The target is a glycan binding protein Y3-like domain-containing protein from Leotiomyceta.

Target sequence: MHLSFILTLIPAVLASAFPMKTNSIAAYPDTTVIAKRNCFDGGARWGAGRPYAINFATRACNEALVGTYRPNDIRAKCYNLDSTKKVDFSLRLISNNGNRNIGAAECYDGLRKEIEGCDRGGRTRYGNWEYTGDPNDGQC

Starting minibinder: SLEEYQRAFRFFVQQFRAENGPNSPANQRVMRAFAQGYLDYFRKEYPKAKKEAEELKAFMEALILQ

This is the structural model for those sequences.
Amino acid sequence: MHLSFILTLIPAVLASAFPMKTNSIAAYPDTTVIAKRNCFDGGARWGAGRPYAINFATRACNEALVGTYRPNDIRAKCYNLDSTKKVDFSLRLISNNGNRNIGAAECYDGLRKEIEGCDRGGRTRYGNWEYTGDPNDGQC
Amino acid sequence: SLEEYQRAFRFFVQQFRAENGPNSPANQRVMRAFAQGYLDYFRKEYPKAKKEAEELKAFMEALILQ
Repeated sequence: MHLSFILTLIPAVLASAFPMKTNSIAAYPDTTVIAKRNCFDGGARWGAGRPYAINFATRACNEALVGTYRPNDIRAKCYNLDSTKKVDFSLRLISNNGNRNIGAAECYDGLRKEIEGCDRGGRTRYGNWEYTGDPNDGQC
Repeated sequence: SLEEYQRAFRFFVQQFRAENGPNSPANQRVMRAFAQGYLDYFRKEYPKAKKEAEELKAFMEALILQ
């Protein structure tokens, strides 16, 4: 019997796109705050998970999310914030001028802004990169 | 809420101990650094809840010493 864990054949990259959230620009084009962040307008809040999420951003930006990307490559990482809440981080190269490297400091700066600047997380394009910090109900 | 922060910190401690082993003085120092982060964010989120901030601080220290 070898079938019960076949469900894990869905790559982590595909699972990290799940669930899909709309960002606040699509739902609320008129905000009074200058839109330097594209905050999600629904879903879970960081709440008490923010301190641990900041630490996990540091970890992700020293391990899974750094290095050389091809145009449109995405890397994702999930961490549990408490027994009922997780964070889904992702990073995508959005420029189309060949491969590009991202280091720990640039990675962290982008993710930190989604954590600290958006109560429900966000997905923001900044420079050559799209940063996602997304609190979700459940666990990894 | 204070309860939400207490639950989140308890989860952090459980994960930390699972990853880092015995509750050594060195491990306690790292957990205290994290505890300061939780307290800082609580104070930012609830700047007028000073009694609850002290309750959170005491709760976290007690948990670290277990």

All structures and outcomes here are computed predictions, and none has been confirmed by experiment.

## Variant 1: G37K

Gly37, in the binder's second helix, only grazes target Pro51. With lysine there, the design ranks better and becomes the running best. The pose shifts, yet Lys37 also only grazes Pro51, so its contacts do not explain the gain. Replacing a flexible glycine may steady the helix.

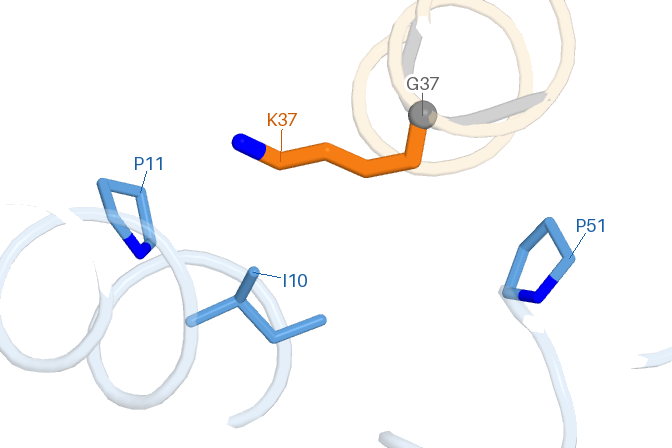
G37K near target Ile10, Pro11 and Pro51, with the old side chain gray, the new one orange and target residues blue. Only one of the repeated predictions is pictured each time, with dashes for its possible hydrogen bonds; the text counts only contacts that most of the models share.

## Variant 2: E3A

Glu3, in the binder's first helix, makes no lasting contact with the target. Alanine is predicted to be harmless, and the running best stays. Ala3 finds no partner either, suggesting that this side chain matters little to the interface.

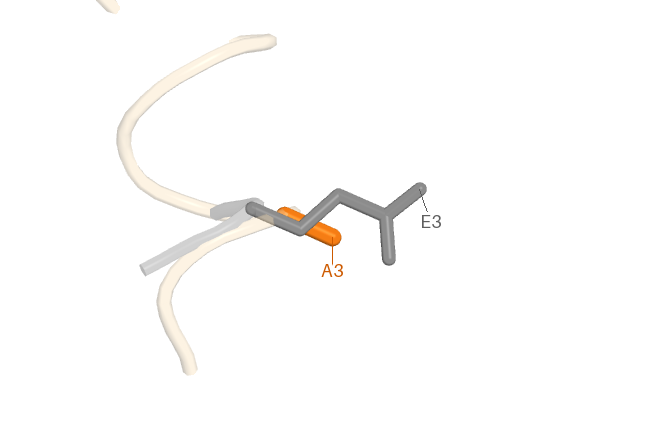
E3A, with no target residue close enough to draw.

## Variant 3: S24T

Binder Ser24 lies in a loop, without a steady target partner. The threonine variant ranks far worse. Thr24 has no partner either, but the binder shifts: its Phe34 and Tyr38 gain contact with target Tyr52, while Ala8 leaves target Ala48, Phe11 leaves Tyr52, and Glu19 loses a salt bridge to target Arg59. The branched side chain may reshape the loop and reposition the helices.

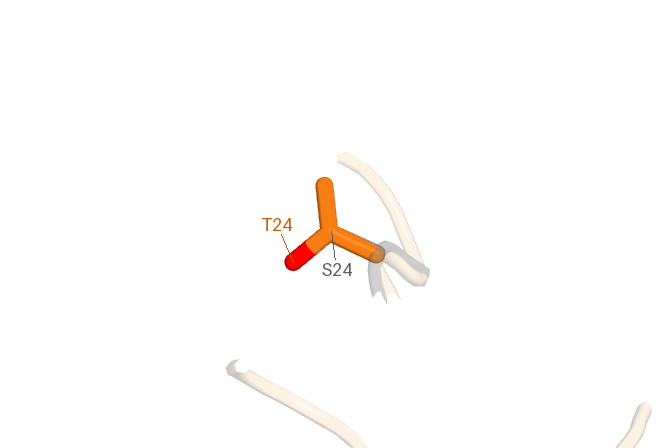
S24T, with no target residue within drawing range.

## Variant 4: F16I

Phe16, in the first helix, does not consistently touch the target. Isoleucine leaves the ranking about level and is not kept. Although the pose moves, Ile16 is similarly unengaged, which probably explains the tolerance.

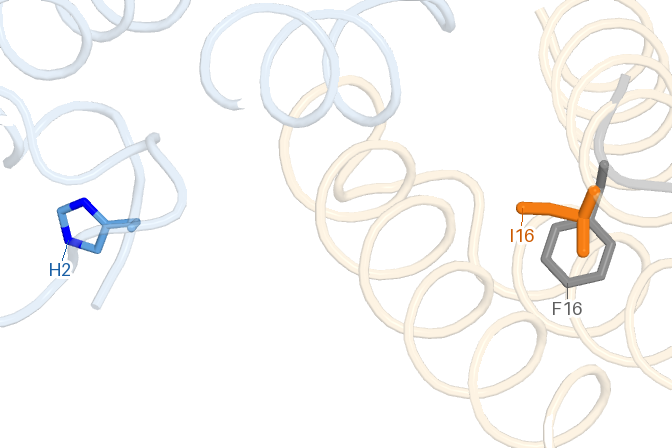
F16I near target His2.

## Variant 5: K37I

Isoleucine replaces binder Lys37, which brushes target Pro51. The mutation is predicted to be harmless, and lysine stays. In a shifted pose, Ile37 rests against Pro51. That such different side chains fare alike suggests the earlier gain comes from removing glycine.

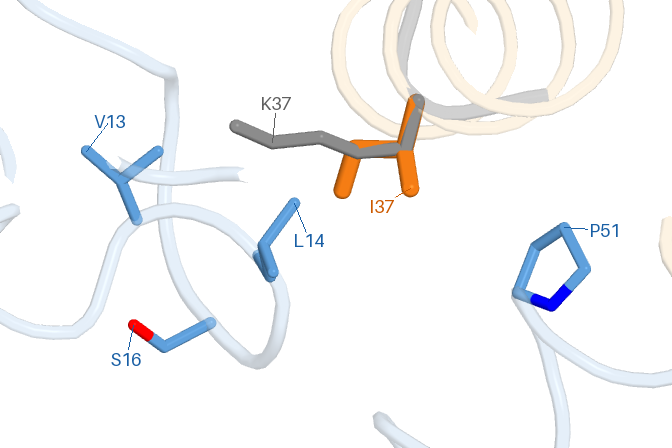
K37I with target Val13, Leu14, Ser16 and Pro51.

## Variant 6: F34M

Phe34, in the second helix, lies against target Asn55. Methionine is predicted to strengthen binding and joins G37K in the running best. The pose adjusts, and Met34 reaches target Pro51 and Tyr52 as well as Asn55. A flexible nonpolar chain may follow this helical surface more closely than a rigid ring.

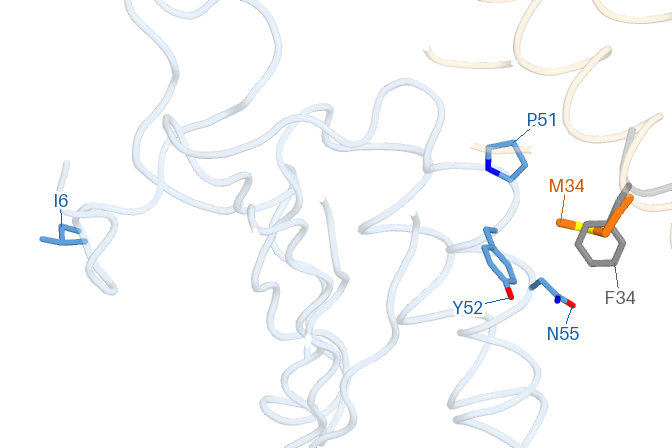
F34M with target Ile6, Pro51, Tyr52 and Asn55.

## Variant 7: F11T+F12I+Y41D

In the first helix, Phe11 nestles against target Tyr52 and the stretch from Asn80 to Ser83, and Phe12 also touches Tyr52. In the second, Tyr41 contacts target Arg50 and Pro51 and hydrogen bonds to target Glu116. Mutating all three is predicted to be very harmful, and no reliable pose emerges. Losing so much aromatic surface is a plausible cause, though no single mutation can be blamed.

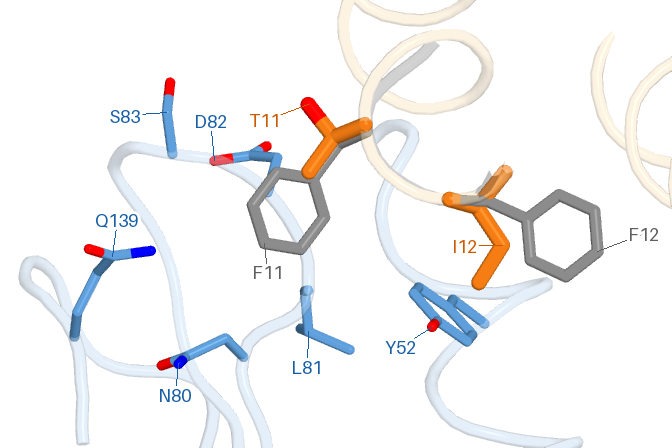
F11T and F12I laid onto the earlier pose, with target Tyr52, Asn80 to Ser83 and Gln139.

## Variant 8: E4D+F11Y+Q15F

Along the first helix, Glu4 touches target Ala48, Phe11 occupies its site beside target Tyr52, and Gln15 hydrogen bonds to that tyrosine. The combination ranks far worse. With the binder displaced, Asp4 hardly reaches Ala48, Tyr11 has no stable partner, and Phe15 meets target Phe18. The new ring at position 15 may favor another placement, but the effects cannot be separated.

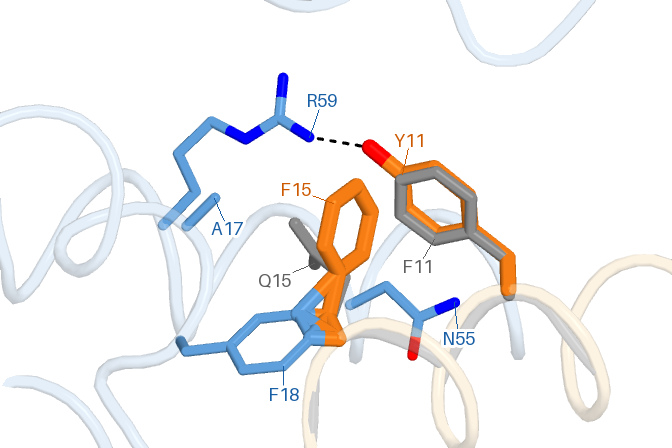
F11Y and Q15F with target Ala17, Phe18, Asn55 and Arg59.

## Variant 9: A49E

Binder Ala49 sits in a loop with no regular target contact. Glutamate is predicted to be harmless, leaving the running best unchanged. Glu49 also stays clear of the target, so its charge probably faces solvent.

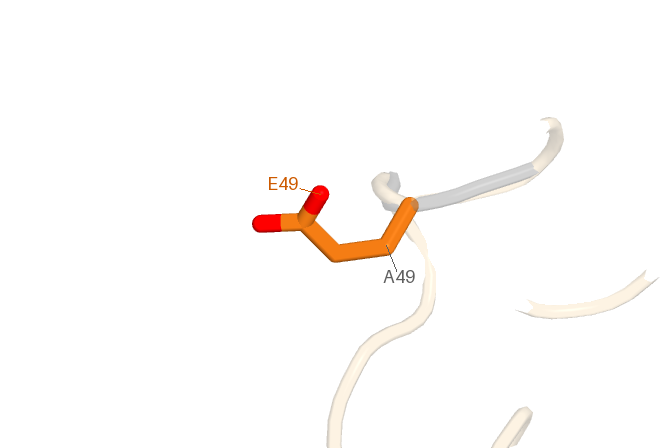
A49E, with no target residue near enough to show.

## Variant 10: A8I

Ala8, in the first helix, sits against target Ala48. Isoleucine is predicted to diminish binding sharply. Ile8 keeps that contact and adds target Gly49, Tyr52 and Asp82. Binder Arg7 gains a salt bridge to Asp82, while Phe11 loses target Ser83. Extra contacts need not mean a better fit: the bulkier side chain may wedge apart closely matched surfaces.

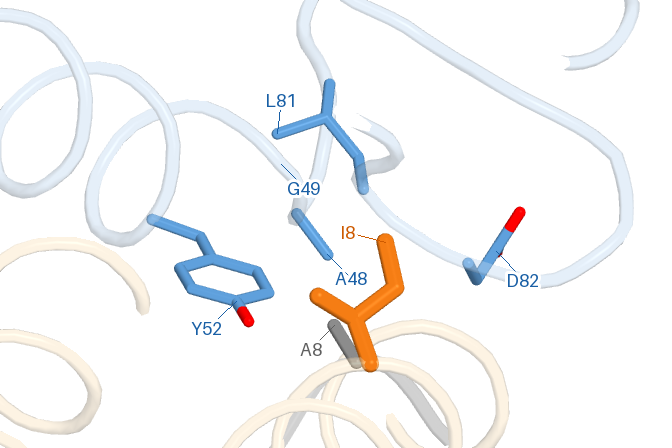
A8I with target Ala48, Gly49, Tyr52, Leu81 and Asp82.

## Variant 11: E19N+Y38V+E45Y

Glu19, in the first helix, pairs with target Arg59. In the second, Tyr38 leans on target Pro51 and Glu45 skims target Gly47. Together the mutations are predicted to weaken binding. Asn19 loses the salt bridge, Val38 touches target Pro51 and Tyr52, and Tyr45 meets target Arg50. Among other rearrangements, binder Ala8 leaves target Ala48 and binder Phe11 leaves Tyr52. These losses may outweigh the new contacts.

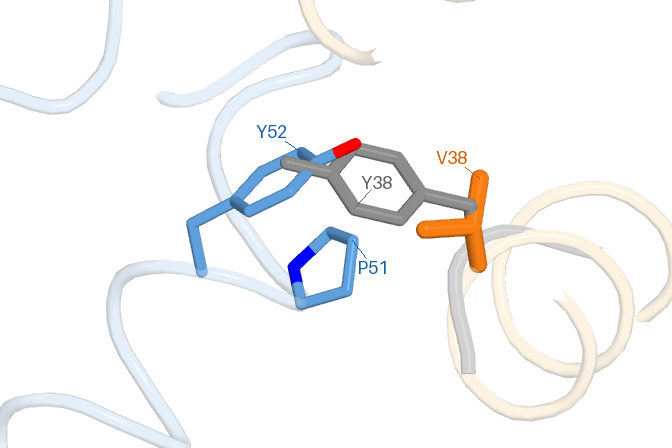
Y38V with target Pro51 and Tyr52.

## Variant 12: E19P

Here binder Glu19, the partner of target Arg59, changes alone. The proline variant ranks far worse. The pose moves, and Pro19 holds no contact. Proline removes the charge and lacks the backbone hydrogen bond donor that a helix uses, so both effects may contribute.

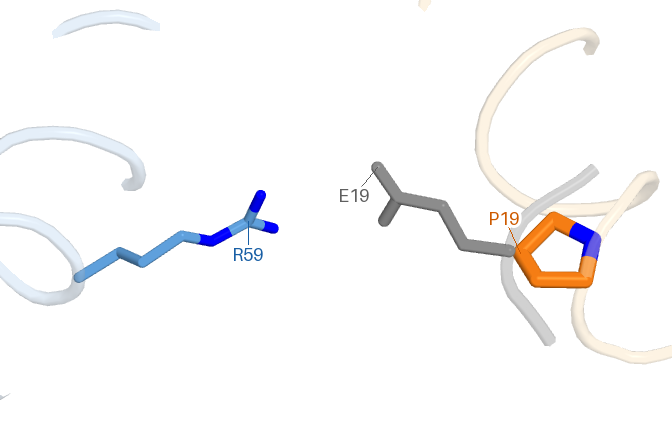
E19P with target Arg59.

## Variant 13: M31Q+Y41E+A49E

Binder Met31, in the second helix, and Ala49 lack steady target contacts, whereas Tyr41 touches target Arg50, Pro51 and Glu116. This variant is predicted to boost binding, and all three mutations enter the running best.

Glu41 still lies against Arg50 and Pro51, trading the hydrogen bond to Glu116 for a salt bridge with Arg50. Binder Gln31 and Glu49 remain unengaged. Elsewhere in the binder, Lys37 settles onto Pro51, Met34 leaves target Tyr52, and Lys44 approaches the like-charged Arg50. The salt bridge is a plausible source of the gain, especially as A49E alone changes little, but no variant isolates it.

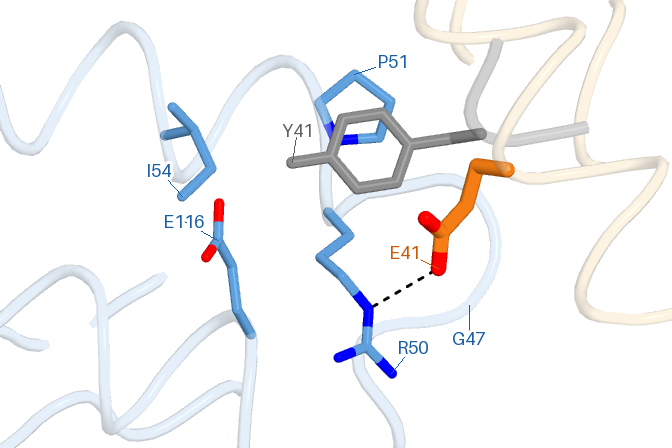
Y41E with target Gly47, Arg50, Pro51, Ile54 and Glu116.

## Variant 14: F11H+K37V+K44W

Binder Phe11 spans target Tyr52 and Asn80 to Ser83, while in the second helix Lys37 touches target Pro51 and Lys44 sits near target Arg50. The trio of mutations is predicted to be very harmful, and the binder cannot be placed with confidence. A smaller, more polar ring at position 11 is a reasonable suspect, although the other changes may contribute.

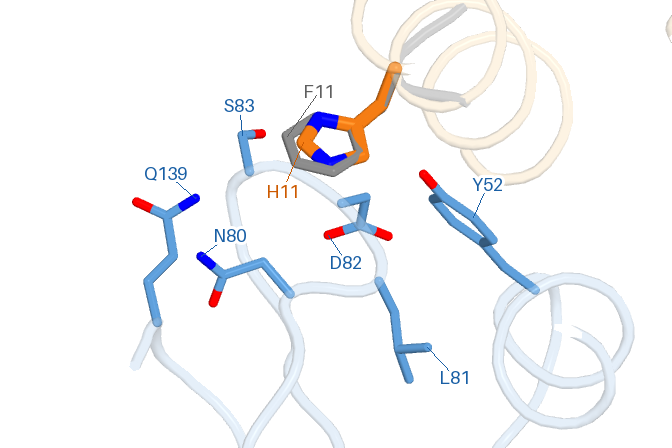
F11H laid onto the earlier pose, with target Tyr52, Asn80 to Ser83 and Gln139.

## Variant 15: F11N

Now only binder Phe11 changes, in its site between target Tyr52 and Asn80 to Ser83. Asparagine ranks worse. Asn11 retains only target Asp82, while binder Gln15 gains hydrogen bonds to Tyr52 and the backbone of Asn80. These polar contacts apparently cannot replace the ring's broad packing.

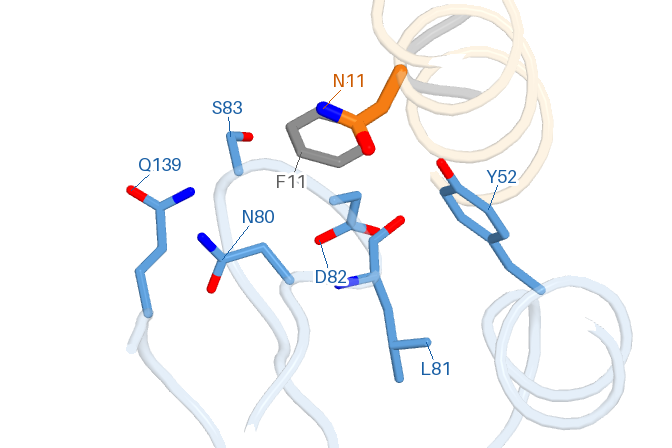
F11N with target Tyr52, Asn80 to Ser83 and Gln139.

## Variant 16: F12W

Binder Phe12 rests on target Tyr52. Tryptophan is predicted to be harmless and is not carried forward. Trp12 keeps the contact and binder Gln15 joins it, while Phe11 loses target Ser83 and Lys37 loses target Pro51. Position 12 seems to have room for a larger aromatic ring.

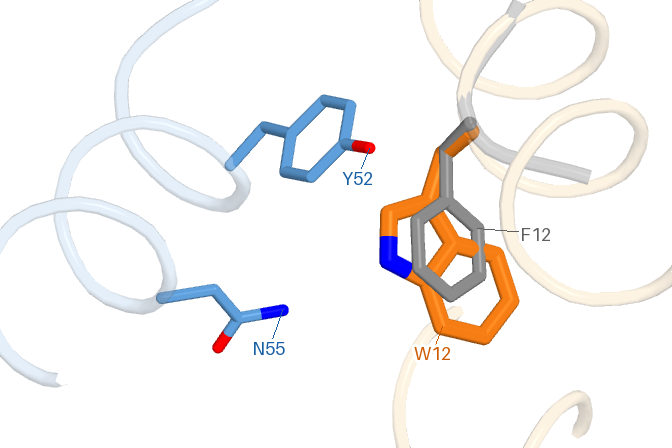
F12W with target Tyr52 and Asn55.

## Variant 17: Y5F+F11Y+F12Y

Tyr5, in the first helix, covers target Ala48, and binder Phe11 and Phe12 both meet target Tyr52. The variant ranks about the same, so the running best stands. Each new ring keeps its predecessor's contacts, suggesting that the rings matter more than their hydroxyl groups. F11Y alone is therefore unlikely to explain variant 8.

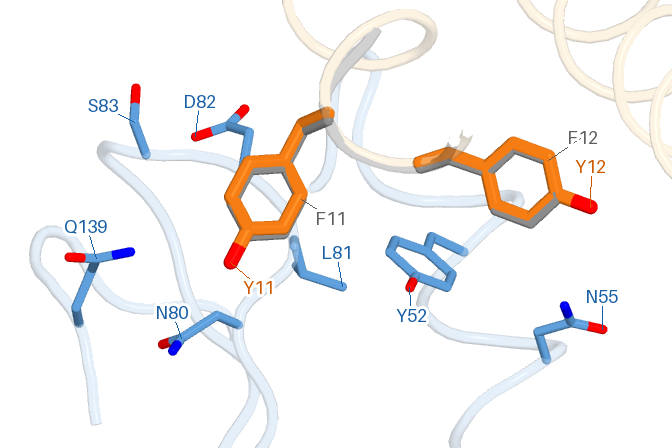
F11Y and F12Y with target Tyr52, Asn55, Asn80 to Ser83 and Gln139.

## Variant 18: F12K

Lysine replaces the binder's Phe12 ring beside target Tyr52. This is predicted to weaken binding greatly, and no dependable pose remains. Since tryptophan and tyrosine are tolerated here, the likely problem is exchanging a flat aromatic surface for a charged chain that is costly to bury.

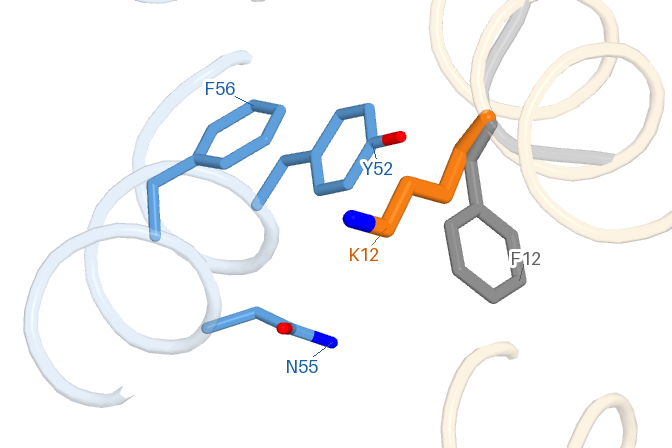
F12K laid onto the earlier pose, with target Tyr52, Asn55 and Phe56.

## Variant 19: Y5N

Binder Tyr5, lying over target Ala48, becomes asparagine. The variant ranks far worse, with a placement too uncertain to assign contacts. Phenylalanine serves here in variant 17, so the small polar amide probably fails to supply the ring's packing.

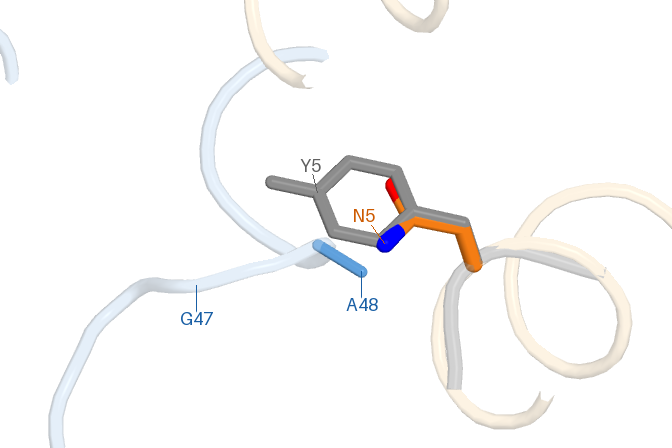
Y5N laid onto the earlier pose, with target Gly47 and Ala48.

## What the target wants

The overall best is variant 13, carrying M31Q+F34M+G37K+Y41E+A49E. It ranks far better than the start, and its interface is predicted with confidence.

Final sequence: SLEEYQRAFRFFVQQFRAENGPNSPANQRVQRAMAQKYLDEFRKEYPKEKKEAEELKAFMEALILQ

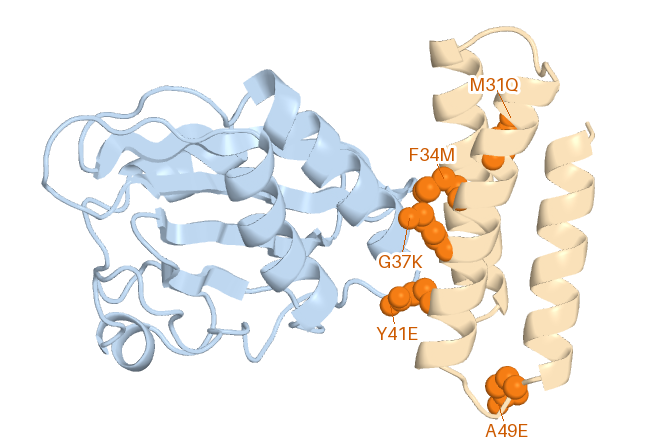
The whole final complex, with the target pale blue, the binder pale orange and side chains that differ from the start as orange spheres.

On the binder's first helix, the predictions favor aromatic rings at position 5 against target Ala48, at 11 against target Tyr52 and Asn80 to Ser83, and at 12 against Tyr52. They also favor a small residue at 8. Binder Glu4 and Glu19 supply salt bridges to target Lys85 and Arg59, respectively.

On the second helix, the favored design surrounds target Pro51 with a flexible methionine at 34, lysine at 37 (isoleucine does about as well) and tyrosine at 38. Glutamate at 41 complements target Arg50, though its benefit is seen only in combination.

The predictions disfavor replacing the first helix's interface rings with small polar or charged side chains, adding branched bulk at 8, putting proline at 19 or leaving glycine at 37. They also favor serine over threonine at loop position 24, even though neither holds a contact with the target.